Q: The target is the flagellar protein FliT from Desulfovibrionaceae.

Target sequence: MTARSLMLDKALSIGRRELGCLSEGDVFAAEKLAHDRERILDEAIGDLSRESLQVLADKLVEMKSLHDEITDEARRLRETLRQDLTSMKRKNRRIAGYSYGAGNMPRLAKERFLNKES

Starting binder: DEIEELLEEIEEAIEEVPDDFSDEEEVEKVKKKVEAMLERAKKMKEEAKKKAKGDKAKRLKKQEELHRVLRILAMLRFRPAFRRAMMALFN

Here is the predicted structure of the unmutated complex.
């Protein structure tokens, strides 16, 4: 167990808290955690040799999965916020709730393809 | 609304960046462009906040939240140390 491994554990823990903040809509806290996660991750793995990275491989794979989860949650929150903004600008409130649910946002398949690039 | 239009441009710029950036110089150039756009949006928001009241203040709060979500998405897109580590490990 190395100091780099402990730093990755910390970055993973921060990322899981960030994911929770995003799911609750607390974007201010989520952004603060995102900055901390990236700083610690860069310190943990910056300039490491392939041999040293292999020791951390399982945690790096876990970090990749966590990054994908955070991205998905951030994209969902982005869509919710954009729909809220559209609703706030609308003068005709008779259909405000329905147009909010019209599903005219970017396609989920598009985001899924971006995440599955080779 | 100029702020919302800029935030949309930022979102598009982030989503158009491919995961397989092979040219680190080009990635850094795009990252700086996105960061400049995010900073510009922040300044426009701060200026608008000085005069905002009622419904405009509520919209600015939502715009601030959207701006912060885009910063998170940009950080996730432009993760050069992590990208380099994953490339080294699996290539």
């Amino acid at each position: 167990m190395t100091a780099r491994s402990l730093m990755l554990d910390k970055a993973l823990s921060i990322g899981r808290r960030e994911l929770g903040c995003l799911s609750e809509g607390d974007v201010f806290a989520a952004e603060k955690l995102a900055h901390d996660r990236e700083r610690i991750l860069d310190e943990a793995i910056g300039d490491l040799s392939r041999e040293s990275l292999q020791v951390l491989a399982d945690k790096l794979v876990e970090m990749k999965s966590l990054h994908d989860e955070i991205t998905d949650e951030a994209r969902r929150l982005r869509e919710t916020l954009r729909q809220d903004l559209t609703s706030m600008k609308r003068k005709n409130r008779r259909i405000a709730g329905y147009s909010y649910g019209a599903g005219n946002m970017p396609r989920l398949a598009k985001e899924r393809f971006l995440n599955k690039e080779s | 609304d100029e702020i919302e239009e800029l935030l949309e441009e930022i979102e598009e710029a982030i989503e158009e960046v491919p995961d397989d950036f092979s040219d680190e110089e080009e990635v850094e150039k795009v990252k700086k462009k996105v960061e400049a756009m995010l900073e510009r949006a922040k300044k426009m928001k701060e200026e608008a906040k000085k005069k905002a009241k009622g419904d405009k203040a509520k919209r600015l709060k939502k715009q601030e939240e959207l701006h912060r979500v885009l910063r998170i998405l940009a950080m996730l897109r432009f993760r050069p140390a992590f990208r380099r580590a994953m490339m080294a490990l699996f290539n």

A: All structures and outcomes here are computational predictions from a structural model, likely but not verified by experiment.

Q: What do the binder edits E11N and E65K do? E11 forms salt bridges with target R78 and R82 but sits near the like-charged E79, while E65 rests against target L81.

A: This variant ranks better and becomes the best design so far. N11 hydrogen-bonds to target R78, and K65 reaches target V27 as well as L81. Relief of charge repulsion or the wider nonpolar contact may help, but the edits cannot be credited separately.

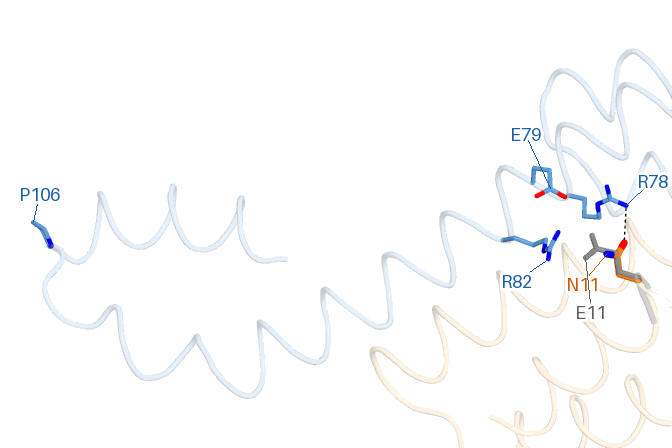
Binder edit E11N near target R78, E79 and R82, with the old side chain gray, the new one orange and target residues blue. Each close-up shows one of several predicted models, with close polar atoms joined by dashes; a bond that most other predictions lack is treated as absent in the text.

Q: What about F21E with M86I? Loop residue F21 has no lasting contact with FliT, and M86, in helix 4, meets target L60 and K64.

A: The pair is predicted to be harmless, and is not kept. E21 stays off the target, and I86 preserves both contacts, plausibly because it too is hydrophobic.

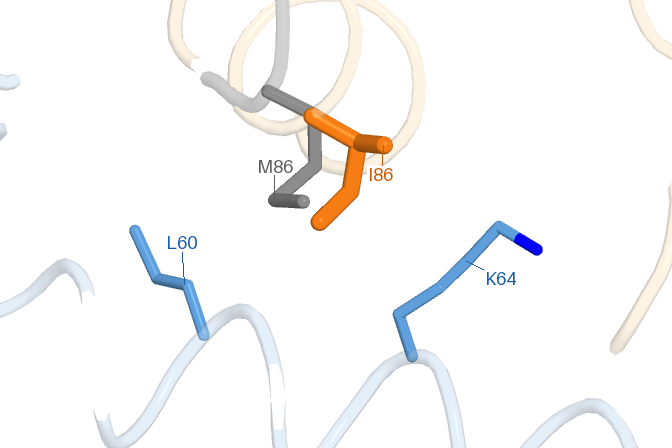
Binder edit M86I with target L60 and K64.

Q: And E4M with R59I? E4, in helix 1, touches target L85 and pairs with K89. R59, in helix 3, lies against target M88 and the like-charged K89.

A: These are expected to hurt. M4 and I59 retain the packing, but the salt bridge disappears. That loss may matter, though either edit could be responsible.

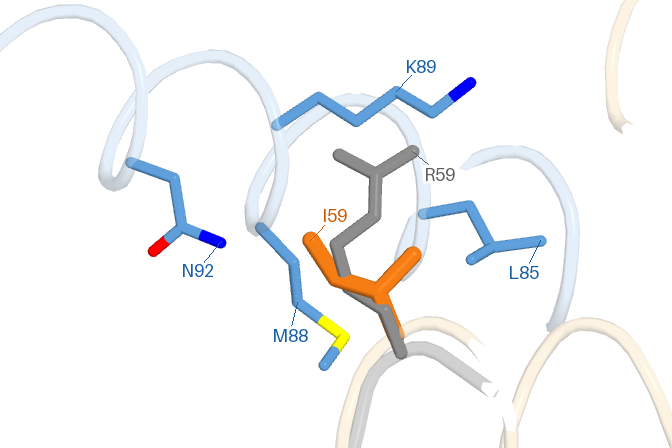
Binder edit R59I with target L85, M88 and K89.

Q: Suppose E4Q comes with K62L? K62 lies along target D84, L85 and M88, forming a salt bridge with D84.

A: The ranking hardly moves, so neither is kept. Q4 only grazes target L85, and L62 still meets D84 and L85. Both salt bridges vanish, suggesting neither is essential, although a new hydrogen bond from binder R59 to the target's L85 backbone may compensate.

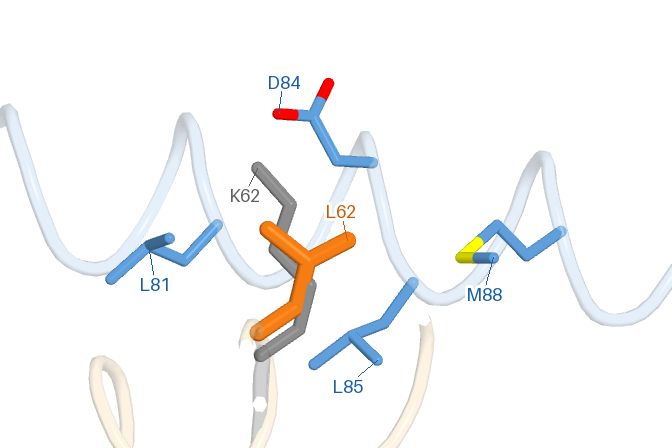
Binder edit K62L with target D84, L85 and M88.

Q: How do R68Q and F90L fare? R68 touches target V27 and F28 and pairs with E31; F90, in helix 4, touches target V61.

A: The predicted effect is neutral, and they are left behind. Q68 holds target E31 through a hydrogen bond, which may substitute for the salt bridge. L90 loses target V61, but binder M86 picks it up.

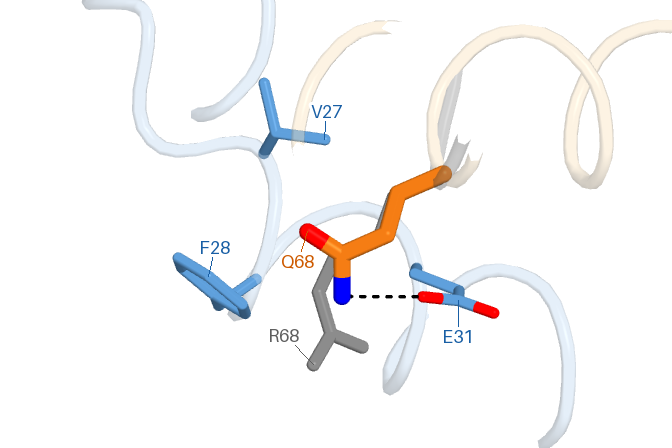
Binder edit R68Q with target V27, F28 and E31.

Q: What if N11E is combined with L70Y? N11 hydrogen-bonds to target R78, which L70 just brushes.

A: That variant ranks worse. E11 regains salt bridges to target R78 and R82, and Y70 settles against R78, while binder L73 loses target R75. The tyrosine may disturb nearby packing, or position 11 may prefer a neutral residue.

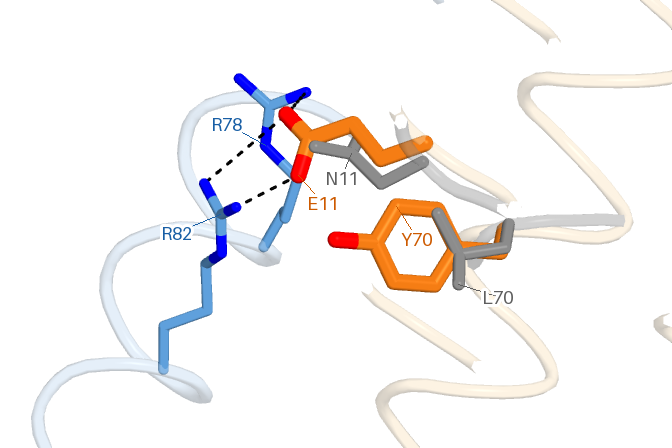
Binder edits N11E and L70Y with target R78 and R82.

Q: What about R59E with F90L? The old side chains contact target M88 and K89, and target V61, respectively.

A: They are predicted to be harmless but bring no gain, and are dropped. E59 turns repulsion from target K89 into a salt bridge, perhaps offset by losing M88. L90 again leaves the target, so its contact looks dispensable.

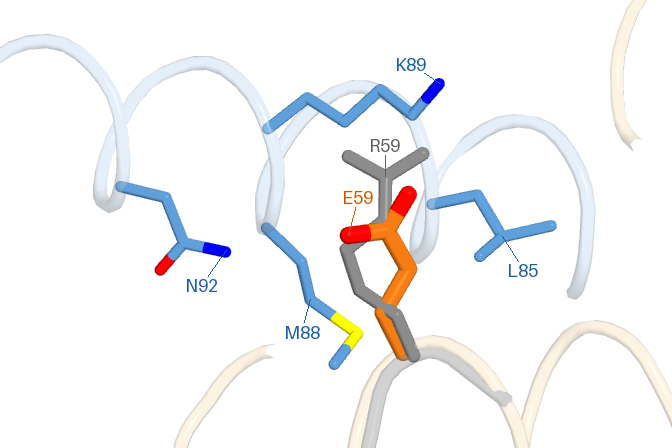
Binder edit R59E with target M88 and K89.

Q: And E8D with L76A? E8 pairs with target R82, while L76, in helix 3, nestles among target H67, I70 and T71.

A: The predicted effect is negative. D8 keeps the salt bridge, but A76 scarcely reaches target H67 and T71, and binder F82 loses target L41 and L60. Alanine probably leaves a gap that leucine fills, though it is not tested alone.

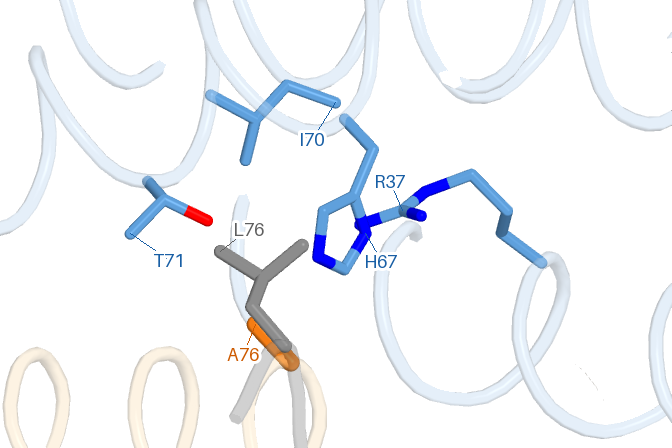
Binder edit L76A with target H67, I70 and T71.

Q: How about E8Q, at that same R82 partner, with L73M? L73 rests on target T71, A74 and R75.

A: The variant ranks about level and is set aside. Q8 hydrogen-bonds to target R82, and M73 shifts to target A74 and R78. Each seems to do a similar job to the residue it replaces.

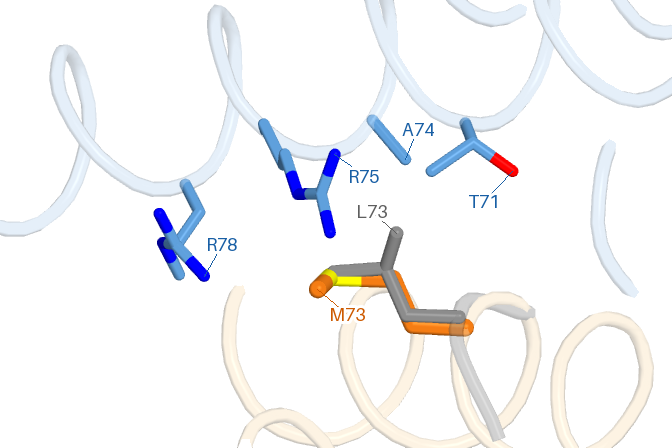
Binder edit L73M with target T71, A74, R75 and R78.

Q: What happens with K62L and L76I? K62 pairs with target D84, and L76 contacts target H67, I70 and T71.

A: This is expected to hurt. L62 gives up the salt bridge and target M88, and I76 loses target T71. Since K62L was tolerated alongside E4Q, suspicion falls on isoleucine, whose branch near the backbone may fit less well.

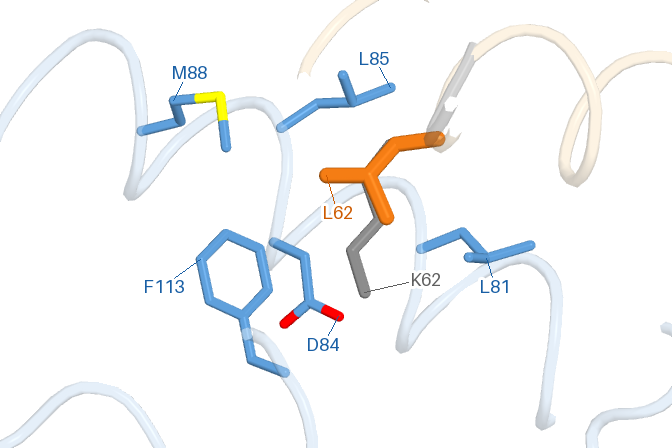
Binder edit K62L with target D84, L85 and M88.

Q: And R59D with R71Y? R59 leans on target M88 and K89, while R71, in helix 3, pairs with target E31.

A: The variant ranks worse. The short D59 makes only glancing contact with target L85 and M88, and Y71 lies against target E31 and H35 without a salt bridge. Lost reach or lost charge pairing could explain it.

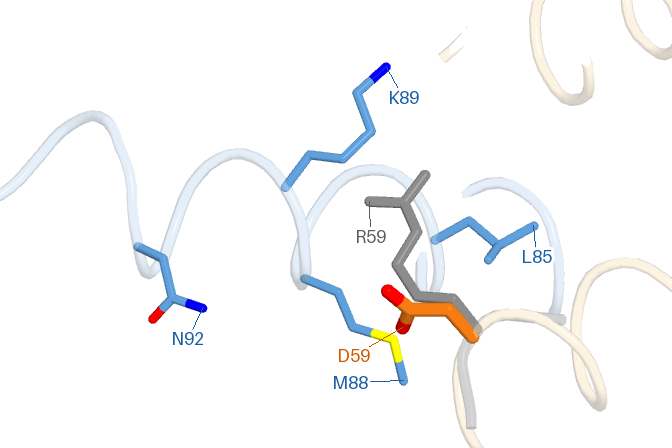
Binder edit R59D with target L85, M88 and K89.

Q: What of E4I with R59K? Both old residues sit by target K89, with E4 also touching L85 and R59 touching M88.

A: They are predicted to be very harmful. I4 keeps target L85 and K59 keeps M88, but neither engages K89, and the backbone of binder A88 loses a hydrogen bond to target R50. These changes do not readily explain so large a drop.

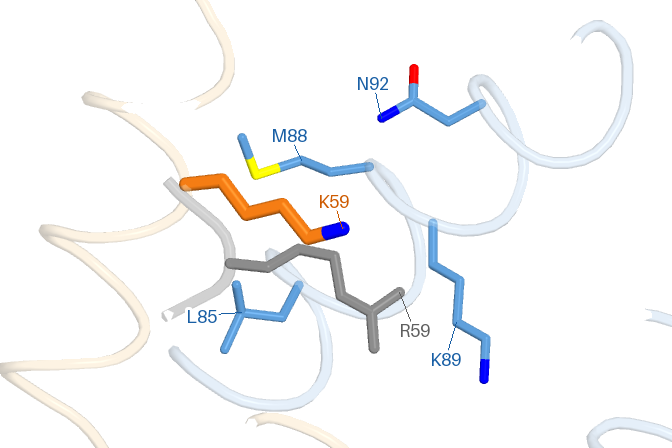
Binder edit R59K with target M88 and K89.

Q: What do F78L and R79N do? F78, in helix 3, has no persistent target contact, and loop residue R79 touches and hydrogen-bonds to target H67.

A: They are expected to help, and this becomes the best design so far. L78 remains off the target, while N79 hydrogen-bonds to target D42. Binder K31 gains a salt bridge to target E38, and binder L76 reaches target R37, though helix 4 loses some contacts. Smaller side chains may let this region reseat, but neither edit is isolated.

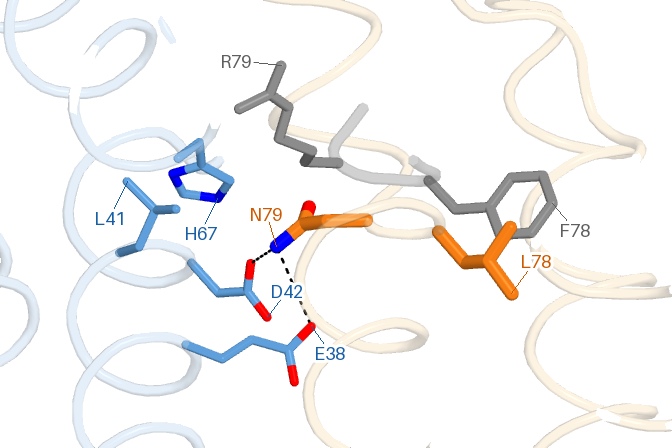
Binder edits R79N and F78L with target E38, D42 and H67.

Q: And E16D with V30A, in helices 1 and 2? Neither old residue consistently touches FliT.

A: No real change is predicted, and they are not adopted. D16 and A30 also stay clear of the target, which probably explains it.

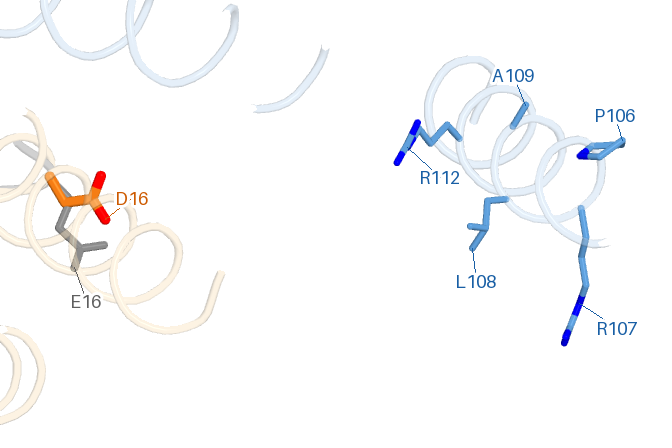
Binder edit E16D with target P106, R107 and L108.

Q: How about N11F with M75I? N11 hydrogen-bonds to target R78, and M75, in helix 3, spans target A34, H35 and E38.

A: The ranking is much the same, so the best design so far stands. F11 lies against target R78 without the hydrogen bond, suggesting that bond is optional. I75 covers the same patch as methionine.

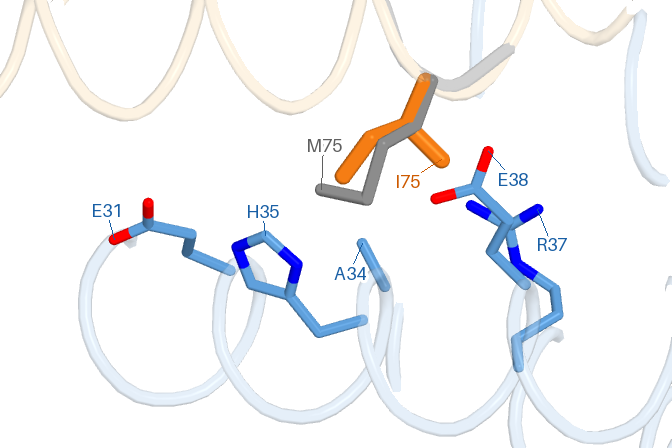
Binder edit M75I with target A34, H35 and E38.

Q: What about E15K with N79R? E15, in helix 1, pairs with target R75 and R78; N79 hydrogen-bonds to target D42.

A: The predicted effect is negative. K15 loses both salt bridges, and R79 forms new ones with target E38 and D42 while binder K31 loses E38. A positive charge facing two arginines is a likely cost, though restoring R79 may contribute.

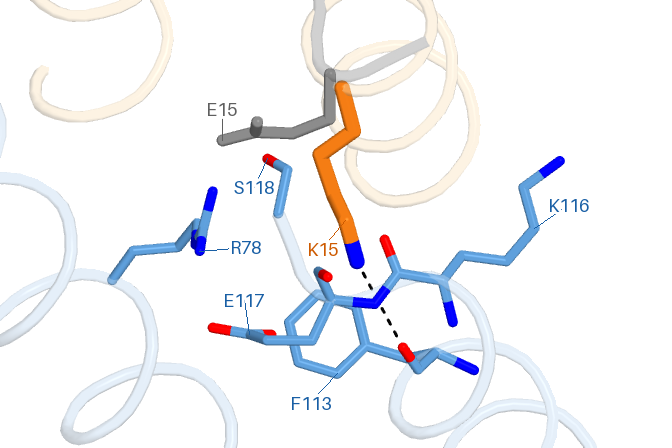
Binder edit E15K near target R78, with the old binder overlaid on the new pose.

Q: And N11S with K65R? N11 hydrogen-bonds to target R78, and K65 touches target L81.

A: These are predicted to be harmless, and are not carried forward. S11 hydrogen-bonds to target R78 and R82, while R65 touches target V27 and L81 and hydrogen-bonds to the G25 backbone. The extra bonds bring no evident gain, perhaps because water competes for them.

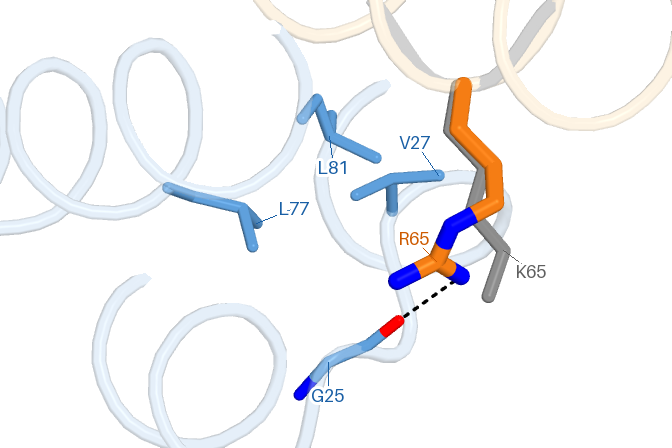
Binder edit K65R with target G25, V27 and L81.

Q: Which design is best overall?

A: The one carrying E11N, E65K, F78L and R79N. It ranks far better than the start, and its interface is predicted with confidence.

Final binder: DEIEELLEEINEAIEEVPDDFSDEEEVEKVKKKVEAMLERAKKMKEEAKKKAKGDKAKRLKKQEKLHRVLRILAMLRLNPAFRRAMMALFN

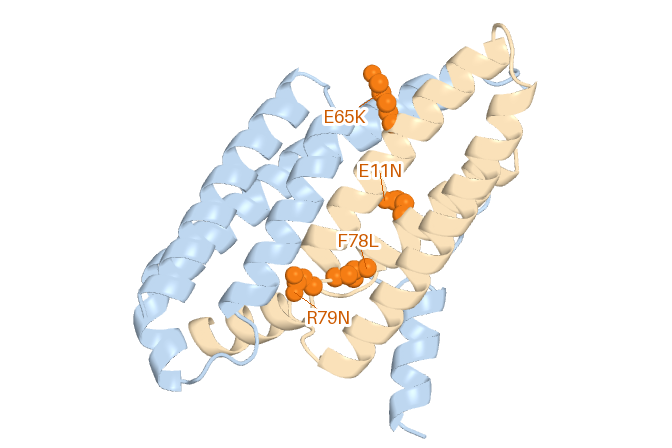
The final complex, with the target pale blue, the binder pale orange and side chains that differ from the start as orange spheres.

Q: So what does this target want from a binder?

A: The predictions favor a hydrophobic face on binder helices 3 and 4. Leucine looks preferred at 76, against target H67, I70 and T71, while positions 73, 75 and 86 tolerate the other nonpolar residues tried. Binder L66, V69, I72, F82 and L89 also carry the modelled interface, but are untested.

Around that face, they favor acidic E15 opposite target R75 and R78, a neutral residue at 11, lysine or arginine at 65, and asparagine at 79 near target D42, together with leucine at 78. Binder R71 is worth keeping opposite target E31.

The predictions disfavor shrinking or reshaping L76, a positive charge at 15, and hydrophobic residues at 4 combined with replacing R59. Because the edits come in pairs, each single-position preference is an inference, and extra salt bridges alone do not ensure a better rank.